User: A loop tyrosine, touched by all three helices of a 63-residue minibinder, stands out at this site on Prp, the ribosomal processing cysteine protease of Bacillota.

Target: MIRAAFAEQNGNLIGFSIQGHALFDEYGRDIVCAAVTSAVQLTANGITEVVGERAQVDVKENEISFRLSKDCRSKEAFQFLKALYLHLDLLRQDYSGTIDITISEV

Starting binder: NSPTRTDLVAAIAFTQQNIERYGGDQEAFKRDFLELAREQLGEEIAERFAQVFDEAWEIVASQ

How do the two fit together?

Reply: The structures and binding changes here all come from computation, not from laboratory measurement. The tyrosine is the target's Y95, which lies near L90, L91 and D94. The binder also covers the target's stretch from G28 to A34, including the hydrophobic I31 and V32. Each mutant is compared with the parent, meaning the best design so far, and mutations are always in the binder.

User: Q17 packs against the target's A34 and hydrogen-bonds to its backbone, while I45 rests on the target's Y95. Does Q17L+I45Q favour or disfavour binding?

Reply: It is predicted to disfavour binding strongly, and no reliable pose emerges. Leucine's side chain cannot make the hydrogen bond, and glutamine puts a polar group in a hydrophobic contact. Either could be responsible.

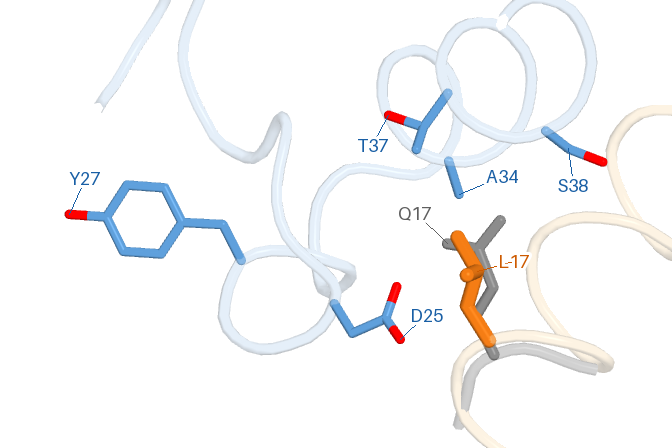
Q17L is shown near the target's A34, T37 and S38, with the old side chain gray, the new one orange and target residues blue. Here and below, any dashes link polar atoms that lie close in one sampled model; the text follows the consensus of the predictions, so the two can differ.

User: P3, in the binder's opening loop, has no stable contact with the target. Is P3A a poorer binder than the parent?

Reply: Yes, a poorer one in the prediction. Alanine makes no lasting contact either, but the binder's T6 trades packing on the target's L90 for Y95, and its D7 nears the like-charged D94. Proline's rigidity may help position the start of helix 1.

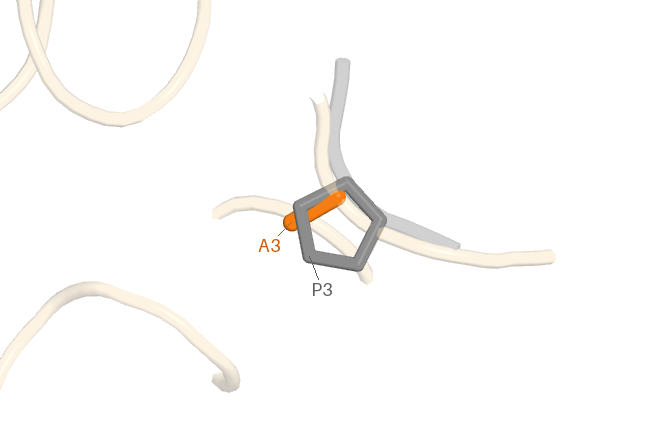
P3A is shown with no target residue close enough to draw.

User: In helix 2, F33 lies against the target's I31, and L41 against its V32 and Y95. Would I regret ordering F33L+L41K?

Reply: Probably; predicted binding gets far worse, and the binder cannot be placed with confidence. Lysine brings a charge into a hydrophobic patch, and leucine offers less surface than phenylalanine, though their effects cannot be separated here.

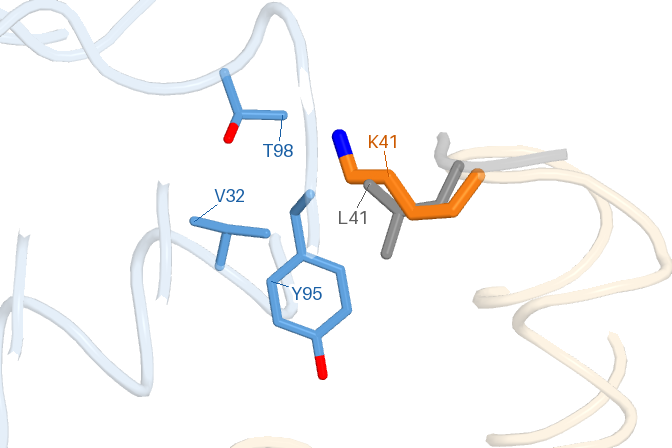
L41K is shown with the target's V32, Y95 and T98.

User: F29, also in helix 2, makes no consistent target contact. Is F29L a stronger or weaker binder?

Reply: Neither; it is modelled about on par with the parent and is not kept. Leucine also stays off the target. The binder's F14 and Q40 stop packing against the target's D30, while Q40 gains a hydrogen bond to the R29 backbone, so these shifts may cancel.

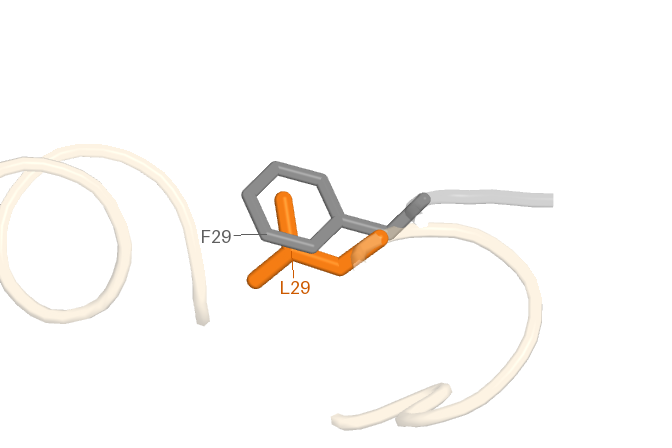
F29L is shown without any nearby target residue.

User: A13 grazes the target's A34, A35 and S38, and F49 packs against its I31 and Y95. Is A13G+F49D predicted to be an improvement?

Reply: No, a large step backward in predicted binding, with no dependable pose. Aspartate probably suits those hydrophobic neighbours poorly, and glycine may loosen helix 1.

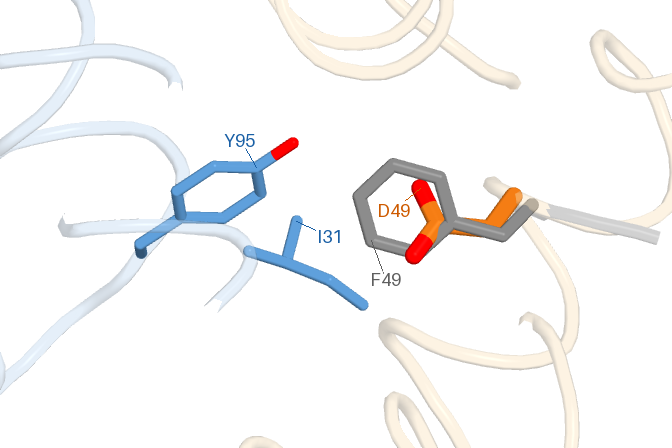
F49D is shown with the target's I31 and Y95.

User: F49M alone replaces that same ring against I31 and Y95. Is it a weaker or stronger partner for the target?

Reply: Apparently neither, by the prediction, so the starting design remains the parent. Methionine keeps the Y95 contact and loses I31, while the binder's D7 approaches the target's D94. A flexible hydrophobic chain seems an adequate substitute for the ring.

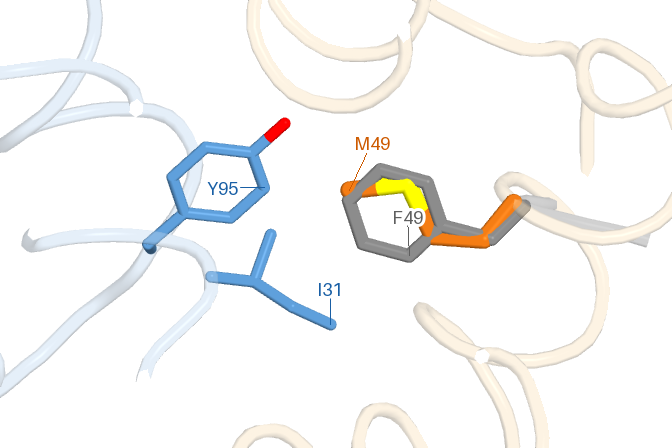
F49M is shown beside the target's I31 and Y95.

User: V9 in helix 1 only brushes the target's H87, and W57 in helix 3 has no regular target contact. Comment on whether V9A+W57F favours or disfavours binding.

Reply: It favours predicted binding and becomes the parent. A9 still just brushes H87, and F57 stays off the target. The one new feature is the binder's D7 nearing the like-charged D94, so the contacts do not explain the gain. Smaller side chains might let the helices settle better, but neither mutation can be credited alone.

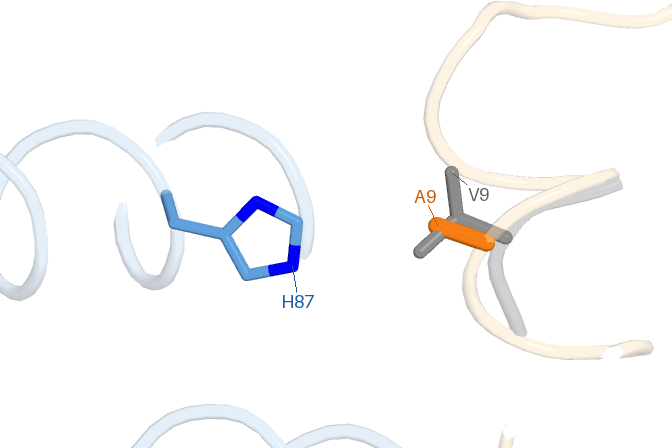
V9A is shown with the target's H87.

User: A10 sits against the target's Y95, and F33 against its I31. Is A10R+F33M a poorer binder than this new parent?

Reply: Yes, it is computed to be far poorer, and its placement is uncertain. A long, charged arginine probably cannot fit where alanine does, although losing the ring at position 33 may also matter.

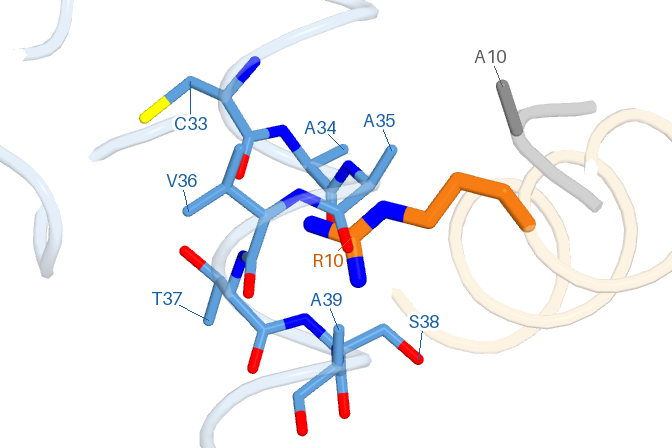
A10R, laid onto the parent's pose, is shown with the target's C33 through A39.

User: Q40 touches the target's D30 and hydrogen-bonds to it and to the I31 backbone. F49 leans on the target's I31 and Y95. Is Q40H+F49W something I'd regret ordering?

Reply: Probably; modelled binding falls sharply, leaving no trustworthy pose. Histidine may not reproduce glutamine's hydrogen-bond geometry, and tryptophan may be too bulky for the space beside Y95.

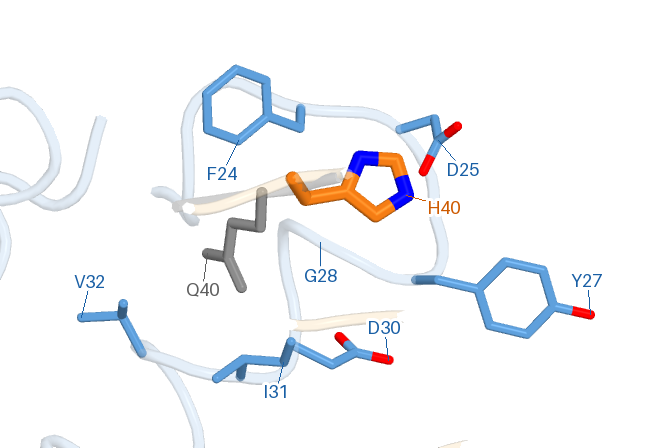
Q40H is shown with target residues including Y27, D30 and I31.

User: D7 hydrogen-bonds to the target's Y95 through both backbone and side chain, and lies near its D94. N18 skims the target's Y27 and G28. Is D7W+N18H stronger or weaker than the parent?

Reply: Much weaker, the prediction says, with no well-defined complex. Tryptophan removes the like-charge pairing, but its bulk and the loss of aspartate's hydrogen bond may cost more. The histidine could contribute too.

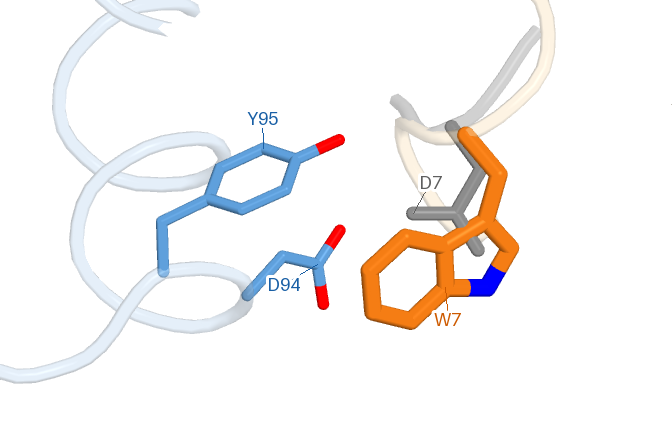
D7W is shown with the target's D94 and Y95.

User: Q26, in helix 2, has no lasting contact with the target. Is Q26R expected to improve on the parent?

Reply: No, it is predicted to be roughly equal and is not carried forward. Arginine finds no target partner either, which probably explains why the added charge matters little.

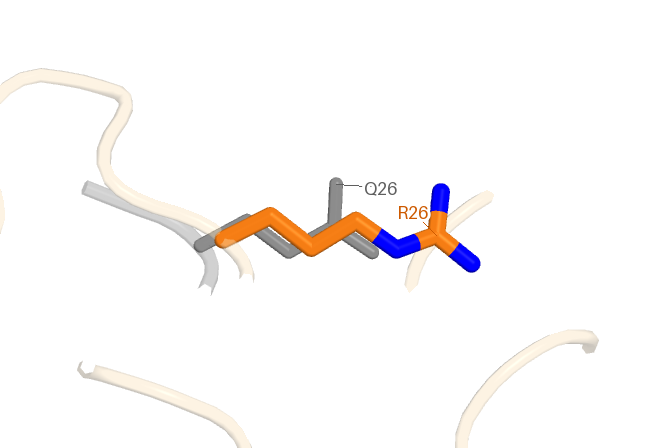
Q26R is shown with no target residue in range.

User: In the parent carrying V9A+W57F, F49 still touches the target's I31 and Y95. Does F49M make a weaker or stronger partner here?

Reply: Stronger, it appears from the modelling, and this mutant becomes the parent. M49 again touches only Y95. The binder's F14 shifts from the target's D30 to R29, Q40 swaps its hydrogen bond with D30 for one with the R29 backbone, and L36 leaves I31. The same mutation is neutral in the starting design, so its value seems to depend on the background, perhaps because methionine and the earlier pair together let the binder reseat itself.

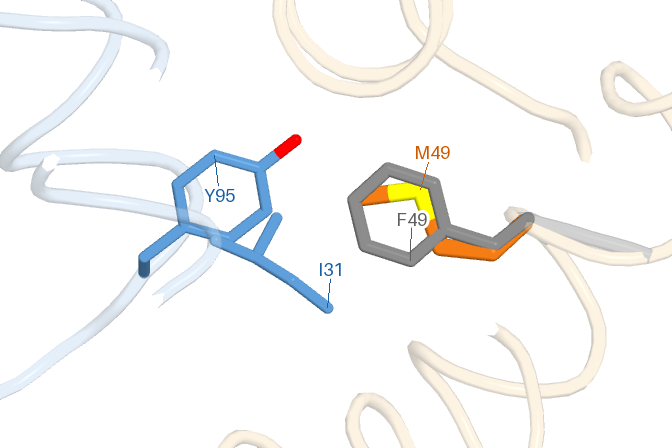
F49M is shown next to the target's I31 and Y95.

User: The binder's K30, in helix 2, makes no stable target contact. Does K30R favour or disfavour binding?

Reply: It heavily disfavours computed binding. Arginine also stays off the target, yet the backbones of the binder's T6 and D7 lose their hydrogen bonds to Y95, and D7 moves away from D94. The lost bonds may account for the drop, but how so conservative a swap disturbs them is unclear.

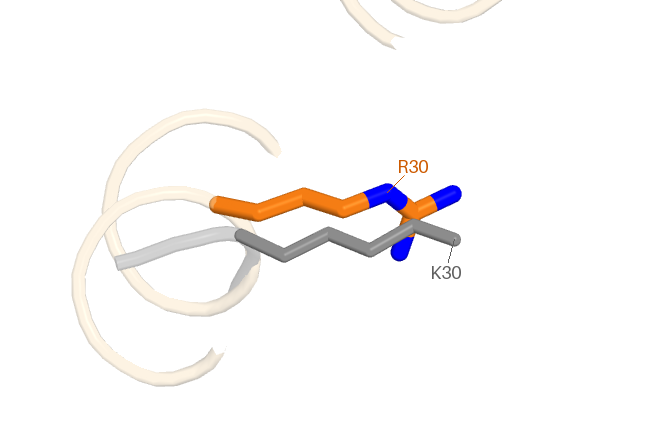
K30R is shown with the old binder laid onto the new pose and no target residue nearby.

User: R5, at the start of helix 1, has no persistent target contact. Is R5G a poorer binder than the parent?

Reply: Yes, far poorer as modelled, and without a credible pose. Direct contacts offer no explanation. Flexible glycine may fray the helix just where it presents T6 and D7 to the target.

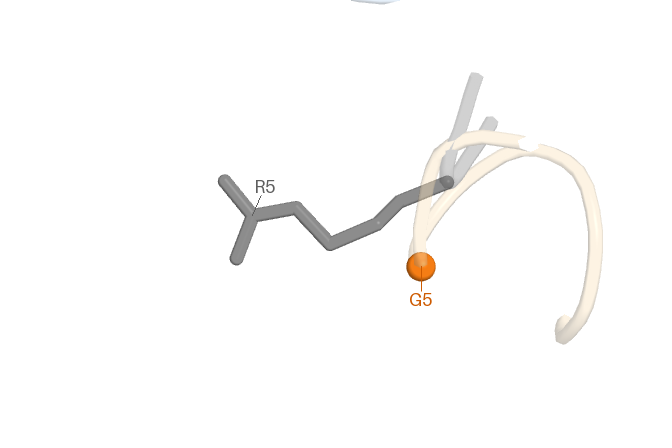
R5G is shown laid onto the parent's pose, with no target residue close enough to draw.

User: T6 packs against the target's L90 and L91, hydrogen-bonds to D94, and bonds through its own backbone to Y95. Q40 hydrogen-bonds to the target's backbone at R29 and I31. Would I regret ordering T6V+Q40N?

Reply: Probably; binding is expected to get much worse. Valine packs against L90, L91 and D94 but makes neither hydrogen bond, and the shorter asparagine merely grazes R29. The binder's D7 also loses its backbone bond to Y95, though its R48 gains a bond to the D94 backbone. Packing apparently cannot replace the lost polar contacts, but each mutation's share is unknown.

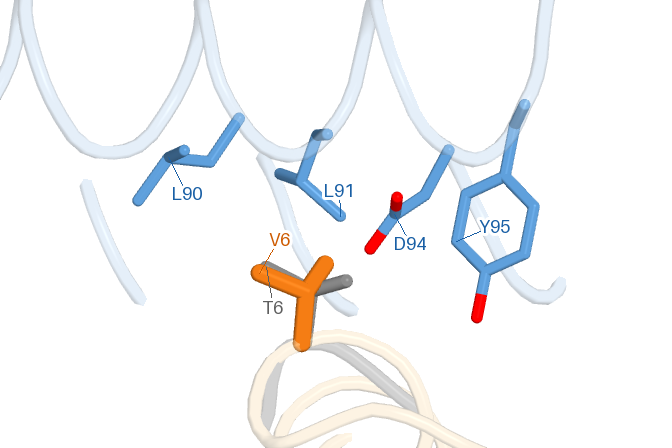
T6V is shown with the target's L90, L91, D94 and Y95.

User: A11, in helix 1, does not consistently touch the target. Is A11T a stronger or weaker binder?

Reply: Far weaker in the prediction, with no settled pose. The contacts do not say why. Threonine branches close to the backbone and suits helices less well than alanine, so it may distort this helix or crowd its surroundings.

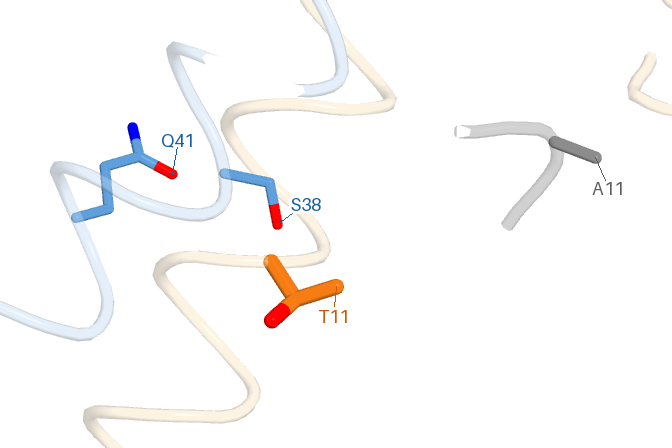
A11T, laid onto the parent's pose, is shown with the target's S38 and Q41.

User: The binder's R21 lies near the target's R29, another positive charge. Is R21W predicted to be an improvement?

Reply: No, it is a large predicted step backward, and the binder has no reliable placement. Any relief from repulsion may be outweighed by fitting a bulky, rigid ring beside the target's loop.

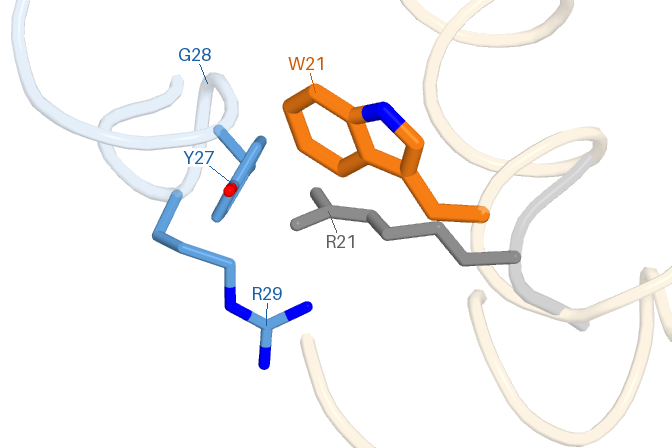
R21W, laid onto the parent's pose, is shown with the target's Y27, G28 and R29.

User: F14, in helix 1, nestles against the target's G28, R29, I31 and A34. Is F14S a weaker or stronger partner?

Reply: Much weaker, it appears from the computation, and no convincing complex forms. Small, polar serine probably leaves empty the space that the ring fills between the target's loop and helix.

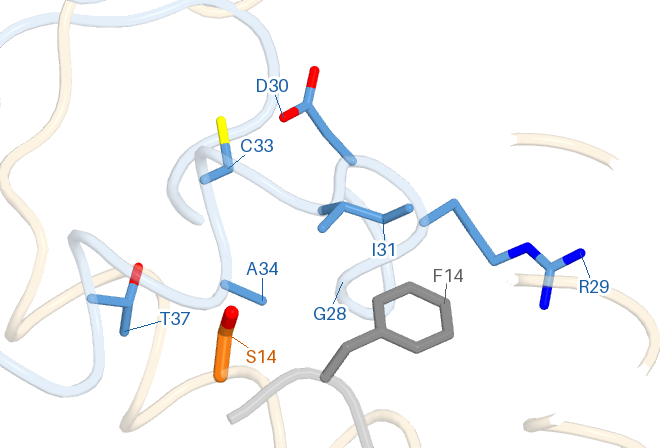
F14S, laid onto the parent's pose, is shown with target residues including G28, R29, I31 and A34.

User: Which design comes out best, and what does this target want from a binder?

Reply: The best carries V9A+F49M+W57F. It is predicted to bind far better than the start, with a confidently modelled interface.

Best design: NSPTRTDLAAAIAFTQQNIERYGGDQEAFKRDFLELAREQLGEEIAERMAQVFDEAFEIVASQ

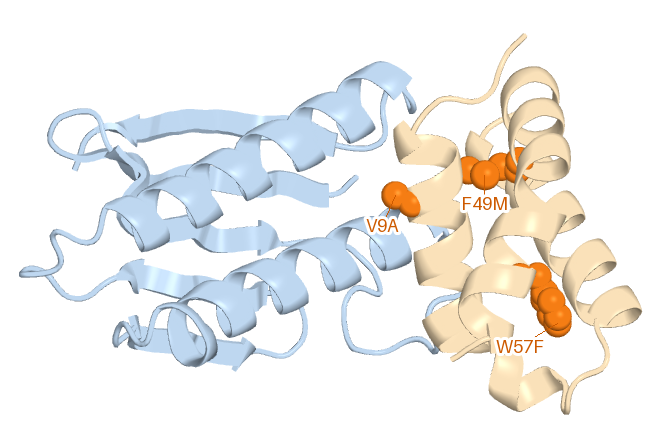
The whole final complex is shown with the target pale blue, the binder pale orange and the side chains that differ from the start as orange spheres.

The predictions favour a hydrophobic centre edged with hydrogen bonds. The binder's A10, L41, I45 and M49 surround the target's Y95, while its aromatic F14 and F33 cover I31. A large hydrophobic side chain looks important at position 14. At position 49, methionine matches or beats phenylalanine depending on the background, and the smaller residues at 9 and 57 help as a pair.

At one edge, the binder's T4 and T6 offer hydroxyls to the target's D94, and T6 and D7 hydrogen-bond to Y95. At the other, the amides of Q17, N18 and Q40 reach the target's backbone. The predictions favour keeping these polar groups, though the evidence comes from contacts and double mutants.

They disfavour mutants that put charged or polar residues in the centre, or tryptophan at 7, 21 or 49, with the caution that most of those carry a second mutation. They also favour keeping P3, R5, A11 and K30, where substitutions lower predicted binding even though none of these residues steadily touches the target.